# Fitting an antibody to an acyl carrier protein

How does an antibody grip a surface where charged and greasy side chains sit side by side? Covering a charge costs it its water, while covering hydrocarbon pays only if the shapes fit. That is the problem posed by this site, formed by the helices and loops of an acyl carrier protein from Paenibacillus.

The target: MEITVESRMREIFKSYSVVMSEEELDTPLDELWGVDSITHVQILTTIAQEYNFKITDEDFLFSDLTTFNNIVVFVKQKSA

Our starting antibody Fv: VH: EVKLHQSGAELVNPGASVKISCKAPGYLFAFITIEWVKQRPGHGLEWIGEINTLSGKTNYNEKFKDKATFTADTSSNTAYMQLSSLTSDDSAVYYCAKHFMDYWGQGTTVTVSS VL: DIELTQSPSSMYASLGERVTITCKASQDIYNLLNWFQQKPGKSPKTLIYHAAYLFDGVPSRFSGSGSGQDYSLIISSLEFEDMGIYYCLQSFNLIDTFGGGTKLELK

Predicted starting complex, target first:
């Protein structure tokens, strides 16, 4: 088995006290318990640091960074 | 090379408190979770809990929620664990570890005297 | 809440032998399982990350496998320096749990 972006993302979310069921991976983050806008930005900042990229203003405007799965797709694209 | 540096050994009286420090390199401290682990002599490892150094959020193992308190000081890149109301069961080596436990501190021995 | 059952609790093995240590979780942990080695009087060291990722500087004779609830640490050819205690840890839920440990001794 290899490390996946999904498993690393789950650990990052857990460090912000966010643990998700399989069905919640497509739930908008603002609908999850304990995720406010500050926590959402902190999670994205931690992910960007982990994978050594920056999230631009255009990324926030034009990327759908609202669910776990969408963030995973974004991370894979930025890391490819 | 990433290194976590813990404070020195403590010999303390029952009922007292102790505060253990764990210093990380500055470039890592702002984006890491510091985790704390207990090991009594002859026993396995026990996870105490963690503190997210960016958000300040903590997660405690229920067993330790009334024993341990975590804090972090970003100005000194240092995390702390305070153990309160010490008893002989608290005599152990305590480790800090960074994010996902990929690096460990050298350990801090706490001995609670009788 | 997530229990890790680590097997065996201790074992003897000869130099050059293939060693397998197992860790079974009480529920699916989505590969969020790490392996550590601890030698007497020393801090634990990370060997394997997220079930199968070999940590930098760890010898290639170490490997990890598994998914779901069932995970293994494998030493392909035991060396003297591999003696010690091995632990698994799950980090899926808010409360991490260690396995009970496996003591590996030279036969």
């Amino acid at each position: 088995m290899e490390i996946t972006v999904e498993s690393r993302m789950r650990e990052i979310f857990k460090s912000y006290s966010v643990v998700m069921s399989e069905e919640e991976l497509d739930t908008p983050l603002d609908e999850l318990w304990g995720v406010d806008s500050i926590t959402h930005v902190q999670i994205l900042t931690t992910i960007a640091q982990e994978y050594n990229f920056k999230i631009t203003d255009e990324d926030f405007l034009f990327s759908d960074l609202t669910t776990f799965n969408n963030i995973v797709v974004f991370v894979k694209q930025k890391s490819a | 090379e990433v290194k976590l540096h813990q404070s020195g050994a403590e010999l303390v009286n029952p009922g007292a408190s102790v505060k253990i420090s764990c210093k990380a390199p500055g470039y890592l401290f702002a984006f890491i979770t510091i985790e704390w682990v207990k090991q009594r002599p002859g026993h396995g490892l026990e996870w105490i809990g963690e503190i997210n150094t960016l958000s300040g959020k903590t997660n405690y193992n229920e067993k330790f929620k009334d024993k341990a308190t975590f804090t972090a000081d970003t100005s000194s890149n240092t995390a702390y664990m305070q153990l309160s109301s010490l008893t002989s069961d608290d005599s152990a080596v305590y480790y800090c570890a960074k994010h996902f436990m990929d690096y460990w501190g050298q350990g801090t021995t706490v001995t609670v005297s009788s | 809440d997530i229990e890790l059952t680590q097997s065996p609790s201790s074992m003897y093995a000869s130099l050059g032998e293939r060693v397998t240590i197992t860790c079974k979780a009480s529920q699916d942990i989505y590969n969020l399982l790490n392996w550590f080695q601890q030698k007497p009087g020393k801090s634990p060291k990370t060997l394997i990350y997220h079930a199968a990722y070999l940590f930098d500087g760890v010898p290639s004779r170490f490997s990890g496998s598994g998914s779901g609830q069932d995970y293994s640490l494998i030493i392909s050819s035991l060396e003297f320096e591999d003696m010690g205690i091995y632990y698994c840890l799950q980090s899926f839920n808010l409360i991490d749990t260690f396995g009970g440990g496996t003591k590996l001794e030279l036969k």

Everything here, structures and binding outcomes alike, is predicted by computer, not measured. Numbering runs sequentially along each chain. Binder residues are labelled heavy or light, and each variant is built on and compared with the reference, our best design so far.

## Heavy L54Q and light Y53T

Heavy Leu54 rests on target Gln42, and light Tyr53 on target Ile3. Changing them to glutamine and threonine is predicted to weaken binding sharply. No reliable pose emerges, perhaps because both replacements offer less nonpolar surface.

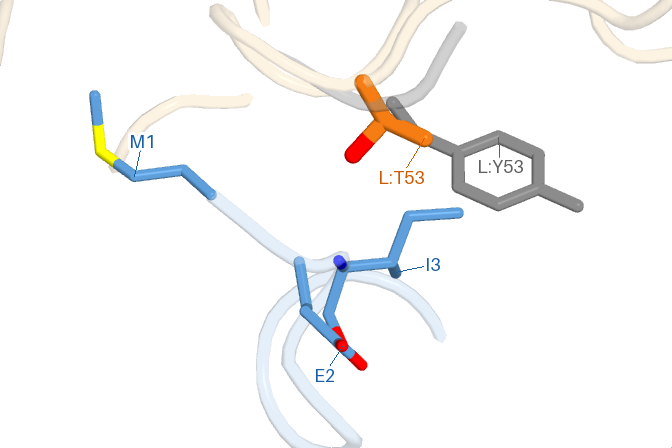
Light Y53T beside target Met1, Glu2 and Ile3, with the old side chain gray, the new one orange and the target blue. Throughout, dashed lines are the polar contacts of just the one model drawn; the description keeps to bonds found in a majority of the models.

## Heavy S55G and light N93K

Heavy Ser55 lies against target Tyr16, while light Asn93 grazes target Lys14 and Val19. With glycine and lysine here, predicted binding is much weaker and the pose uncertain. The new lysine might repel Lys14, or glycine might loosen the heavy loop.

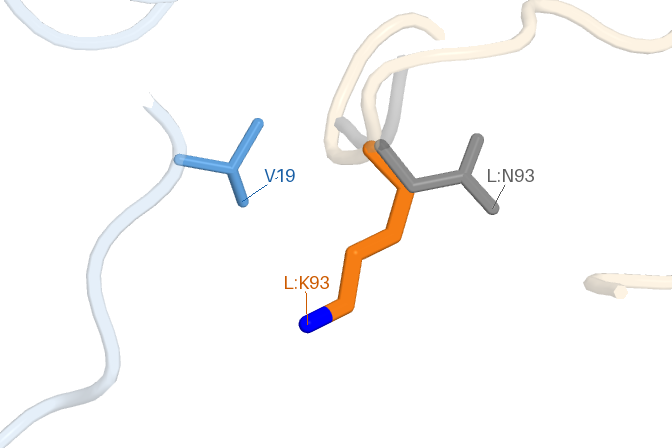
Light N93K near target Val19, overlaid on the reference pose.

## Heavy K57E and light D96Y

Heavy Lys57 touches target Tyr16 and hydrogen-bonds to the Gly34 backbone. Light Asp96 forms a salt bridge with target Lys14. This pair is predicted to weaken binding greatly, leaving no dependable pose. Tyrosine cannot make that salt bridge, though the charge reversal at heavy 57 may also matter.

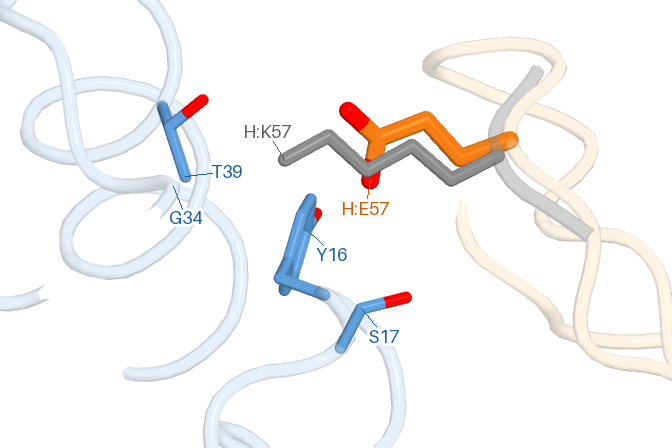
Heavy K57E near target Tyr16 and Gly34, overlaid on the reference pose.

## Light Y30L and L94M

Light Tyr30 leans on target Arg10, and light Leu94 on target Ser17 and Val19. Predicted binding falls steeply with leucine and methionine, and the pose is unresolved. Both are hydrophobic, so greasiness alone seems insufficient.

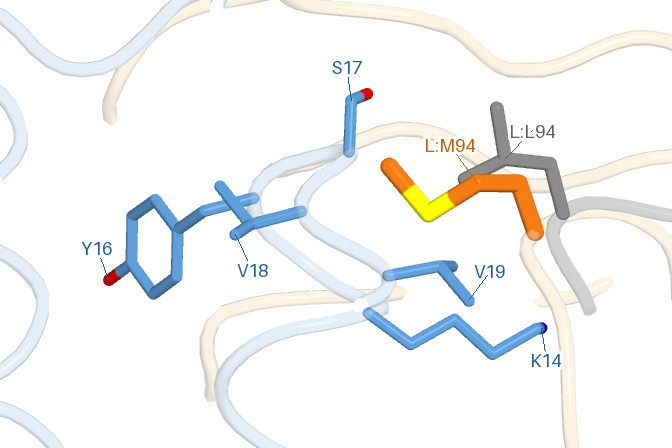
Light L94M near target Ser17 and Val19, overlaid on the reference pose.

## Light Y30F and L94V

Take those same contacts, but remove only the tyrosine's hydroxyl and shorten the leucine. Again we get far weaker predicted binding and no settled pose. Either the hydroxyl or leucine's reach could matter.

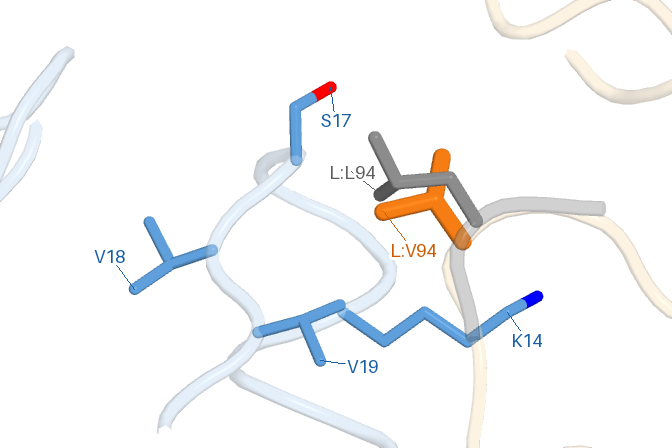
Light L94V near target Ser17 and Val19, overlaid on the reference pose.

## Heavy F100K and light H50Y

Heavy Phe100 covers target Arg8 and Glu11. Light His50 touches target Ile3 and hydrogen-bonds to Ser7 and Glu11. The mutations are predicted to weaken binding severely. Without a trustworthy pose, we can only suspect that lysine loses the ring's packing or tyrosine disrupts those bonds.

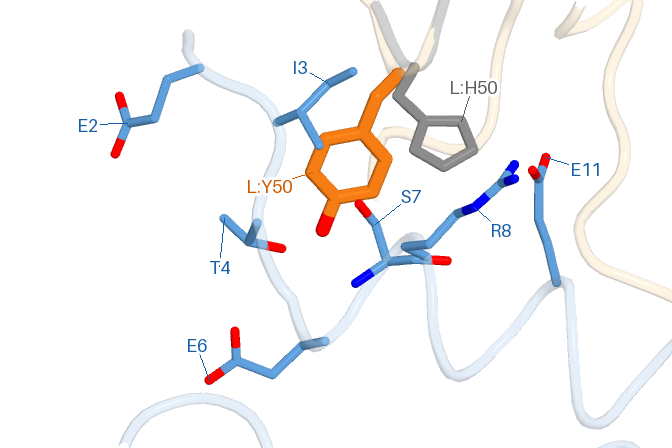
Light H50Y near target Ile3, Ser7 and Glu11, overlaid on the reference pose.

## Light H50I and A52V

Now light His50, with those hydrogen bonds, changes alongside light Ala52, which touches target Met1. The prediction is a large loss of binding, with no clear pose. Isoleucine's side chain cannot hydrogen-bond, and valine may add crowding.

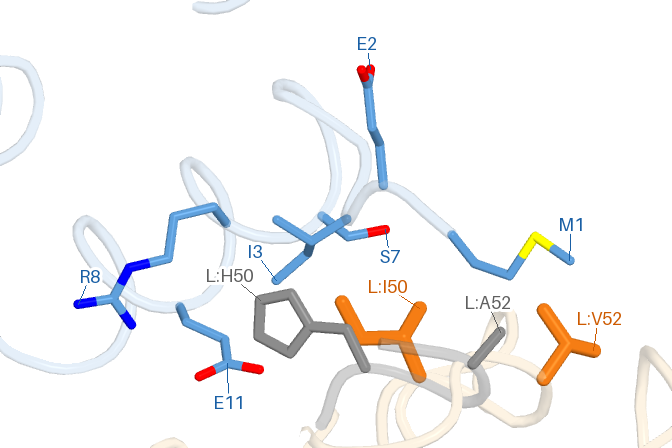
Light H50I and A52V near target Met1, Ile3, Ser7 and Glu11.

## Heavy L54Y and light N93D

We return to heavy Leu54, on target Gln42, and light Asn93, brushing target Lys14 and Val19. Tyrosine and aspartate are predicted to strengthen binding, and this variant becomes the reference. Heavy Tyr54 spans Gln42 and Thr45, while light Asp93 makes a backbone hydrogen bond with Lys14. Broader packing or negative charge near the lysine could be responsible.

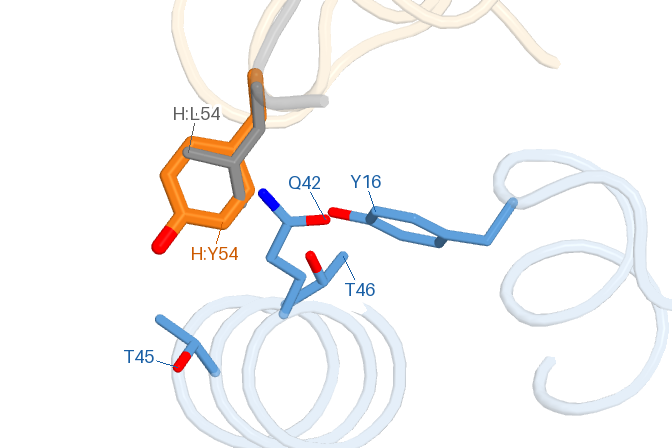
Heavy L54Y beside target Gln42 and Thr45.

## Light Y49F and L94H

In this reference, light Tyr49, a framework residue, touches target Ile3 and hydrogen-bonds to Arg8 and Glu11. Light Leu94 still meets target Ser17 and Val19. Binding is predicted to weaken drastically, and the pose becomes unreliable. Phenylalanine lacks the bonding hydroxyl, and polar histidine may suit Val19 poorly.

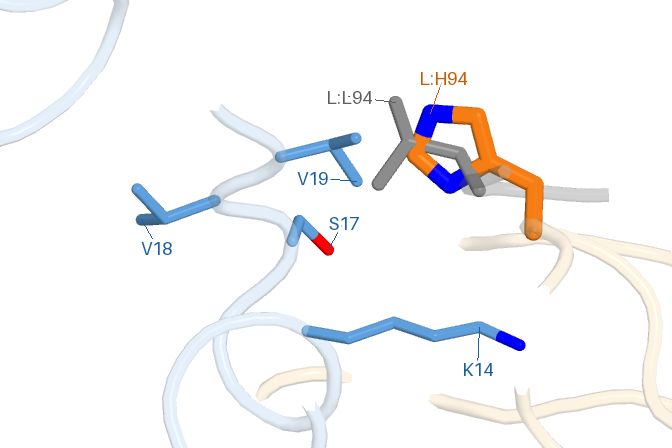
Light L94H near target Ser17 and Val19.

## Light Y53R and D96L

Light Tyr53 lies over target Glu2 and Ile3, and light Asp96 pairs with target Lys14. Arginine and leucine are predicted to weaken binding substantially, with no credible pose. Losing the ring, the acid or both could explain it.

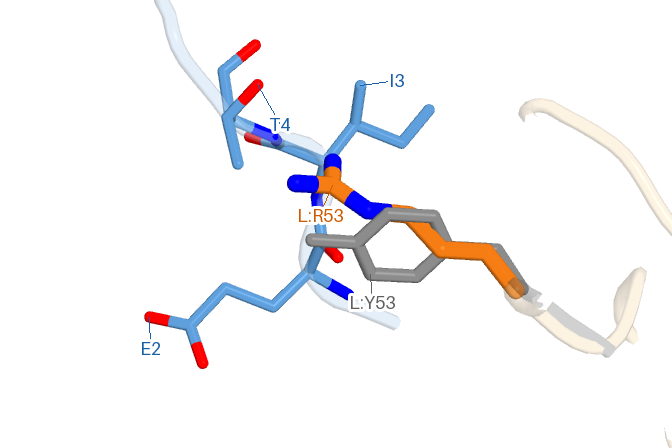
Light Y53R near target Glu2 and Ile3, overlaid on the reference pose.

## Heavy T33V and H99D

Heavy Thr33 skims target Ser15, and heavy His99 skims Glu11 and Ser15. Predicted binding strengthens, so both mutations carry forward. Heavy Val33 still only grazes Ser15, and heavy Asp99 has no lasting contact. Elsewhere, target Lys14 regains a salt bridge with heavy Glu50 and gains a backbone hydrogen bond to heavy Asn59, while losing those with light Ser91 and Asp93. The benefit may be indirect, since the mutated residues' contacts do not explain it.

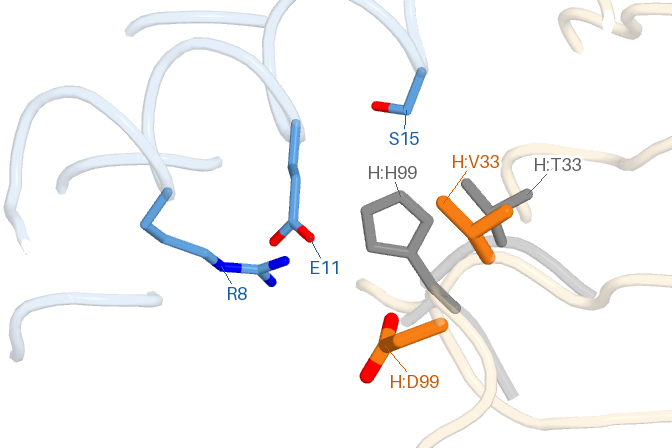
Heavy T33V and H99D near target Glu11 and Ser15.

## Light Y30G and L94V

Light Tyr30 now only brushes target Arg10 and Glu22, while light Leu94 remains on Ser17 and Val19. Shrinking both is predicted to weaken binding markedly, and no firm pose results. Every mutation of Leu94 has accompanied a large predicted loss, which suggests its shape matters, but none was tested alone.

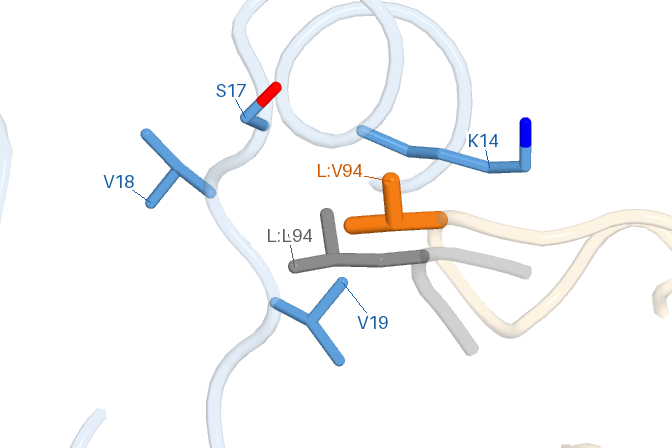
Light L94V near target Ser17 and Val19.

## Heavy K57I

Heavy Lys57 now contacts only target Tyr16. Isoleucine by itself is predicted to strengthen binding and joins the reference. It keeps that contact, probably offering the ring a hydrocarbon surface without bringing along a charge. That also fits the earlier result with glutamate.

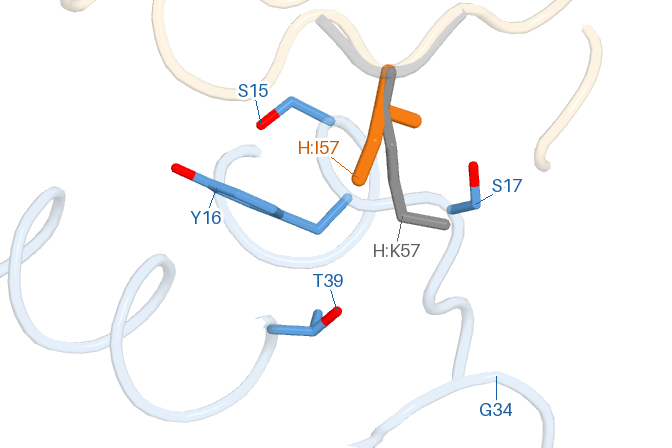
Heavy K57I beside target Tyr16.

## Heavy E50Q and light Y49H

Heavy Glu50 makes a salt bridge with target Lys14, while light Tyr49 no longer has a stable target contact. Together, the mutations are predicted to strengthen binding, and we keep both. Heavy Gln50 merely brushes Lys14 and Ser15, and light His49 brushes Ile3. However, light Ser91 and Asp93 recover their backbone hydrogen bonds with Lys14. Perhaps, with light Asp96 present, the lysine has little need of another acid.

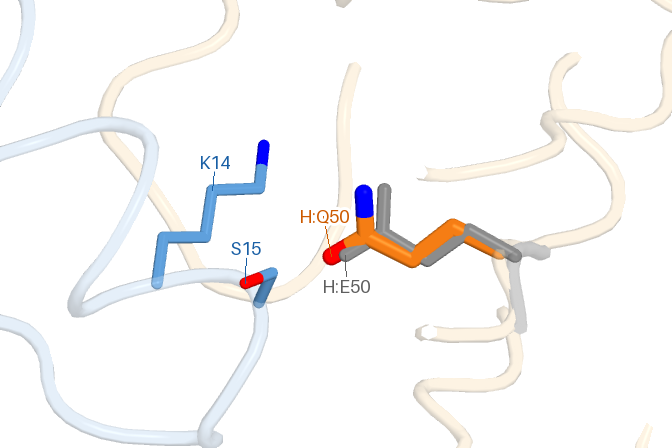
Heavy E50Q beside target Lys14 and Ser15.

## Heavy F100Y and light Y30R

Heavy Phe100 sits on target Glu11, and light Tyr30 on Arg10 and Glu22. This variant is predicted to weaken binding, so the reference stands. Heavy Tyr100 adds contact with Arg8 and a hydrogen bond to the Glu11 backbone. Light Arg30 forms a salt bridge with Glu22 but lies close to positive Arg10, and light Phe92 loses its packing on target Val19. Repulsion and lost packing may outweigh the new bonds.

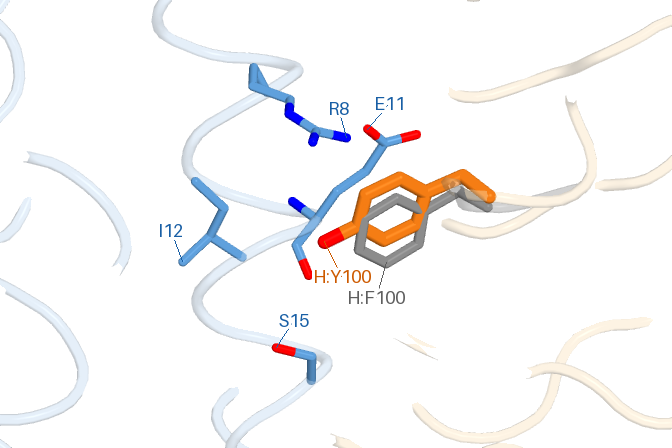
Heavy F100Y beside target Arg8 and Glu11.

## Light D96E

Here light Asp96, the salt-bridge partner of target Lys14, grows by one carbon. Predicted binding is essentially unchanged, and we retain aspartate. Glutamate preserves the bridge and packs against Lys14, as does heavy Gln50, but the bond between light Ser91 and Lys14 disappears. Charge seems to matter more than exact length.

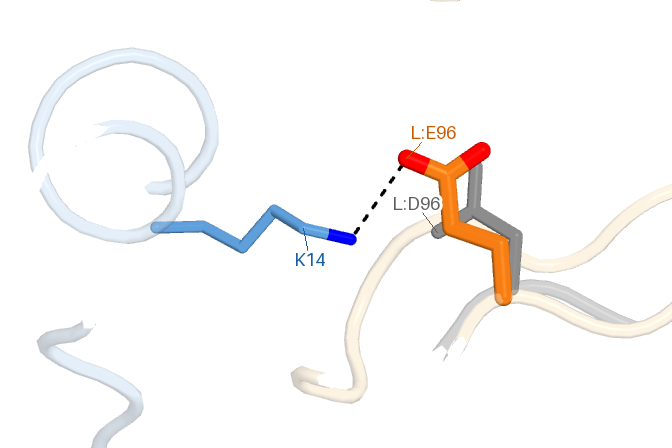
Light D96E beside target Lys14.

## Heavy I32L and light Y53F

Heavy Ile32 has no persistent target contact, and light Tyr53 rests on target Ile3. The mutations leave predicted binding about level, and neither is kept. Heavy Leu32 also makes no steady contact, while light Phe53 covers Met1, Glu2 and Ile3. The ring probably matters more than its hydroxyl.

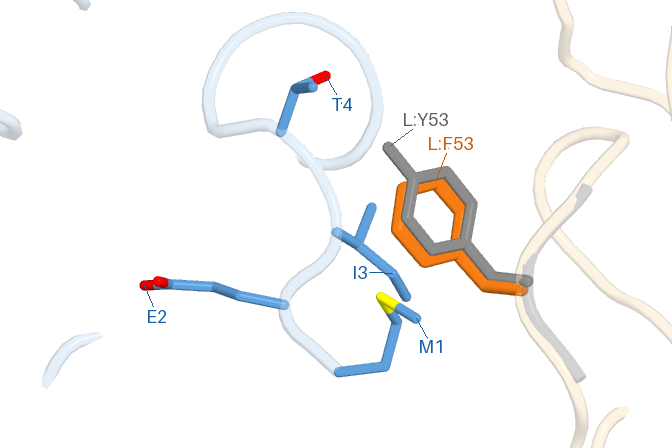
Light Y53F beside target Met1, Glu2 and Ile3.

## The resulting design

Our best design carries heavy T33V, E50Q, L54Y, K57I and H99D, with light Y49H and N93D. It has a confidently modelled interface and is predicted to bind far more strongly than the starting antibody.

Its sequence: VH: EVKLHQSGAELVNPGASVKISCKAPGYLFAFIVIEWVKQRPGHGLEWIGQINTYSGITNYNEKFKDKATFTADTSSNTAYMQLSSLTSDDSAVYYCAKDFMDYWGQGTTVTVSS VL: DIELTQSPSSMYASLGERVTITCKASQDIYNLLNWFQQKPGKSPKTLIHHAAYLFDGVPSRFSGSGSGQDYSLIISSLEFEDMGIYYCLQSFDLIDTFGGGTKLELK

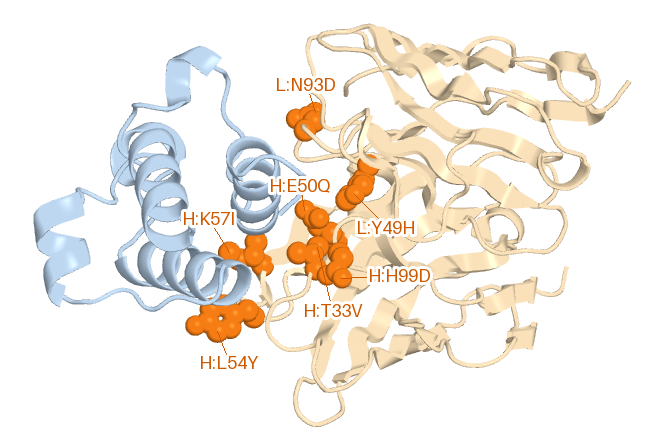
The final complex, with the target pale blue, the binder pale orange and the mutated side chains as orange spheres.

## What this target wants

Around target Lys14, the predictions favor an acid at light 96 and backbone hydrogen bonds from light Ser91, light Asp93 and heavy Asn59. Heavy 50 can be neutral. At target Tyr16, they favor hydrophobic isoleucine at heavy 57, the only gain traced to a single mutation. Heavy Ser55 packs alongside, and heavy Asn52 hydrogen-bonds to target Ser15.

The remaining preferences rest on paired mutations and are less certain. The predictions favor rings at heavy 54, over target Gln42 and Thr45; at heavy 100, over Glu11; at light 30, over Arg10 and Glu22; and at light 53, over Ile3. They also favor light His50 bonding to Glu11 and light Leu94 against Ser17 and Val19. Heavy Phe31, light Leu32 and light Phe92 supply further packing but were never varied.

The predictions argue against removing the acid at light 96, reshaping light Leu94, or placing positive charge beside target Arg10 or Lys14, even when that charge brings a new salt bridge.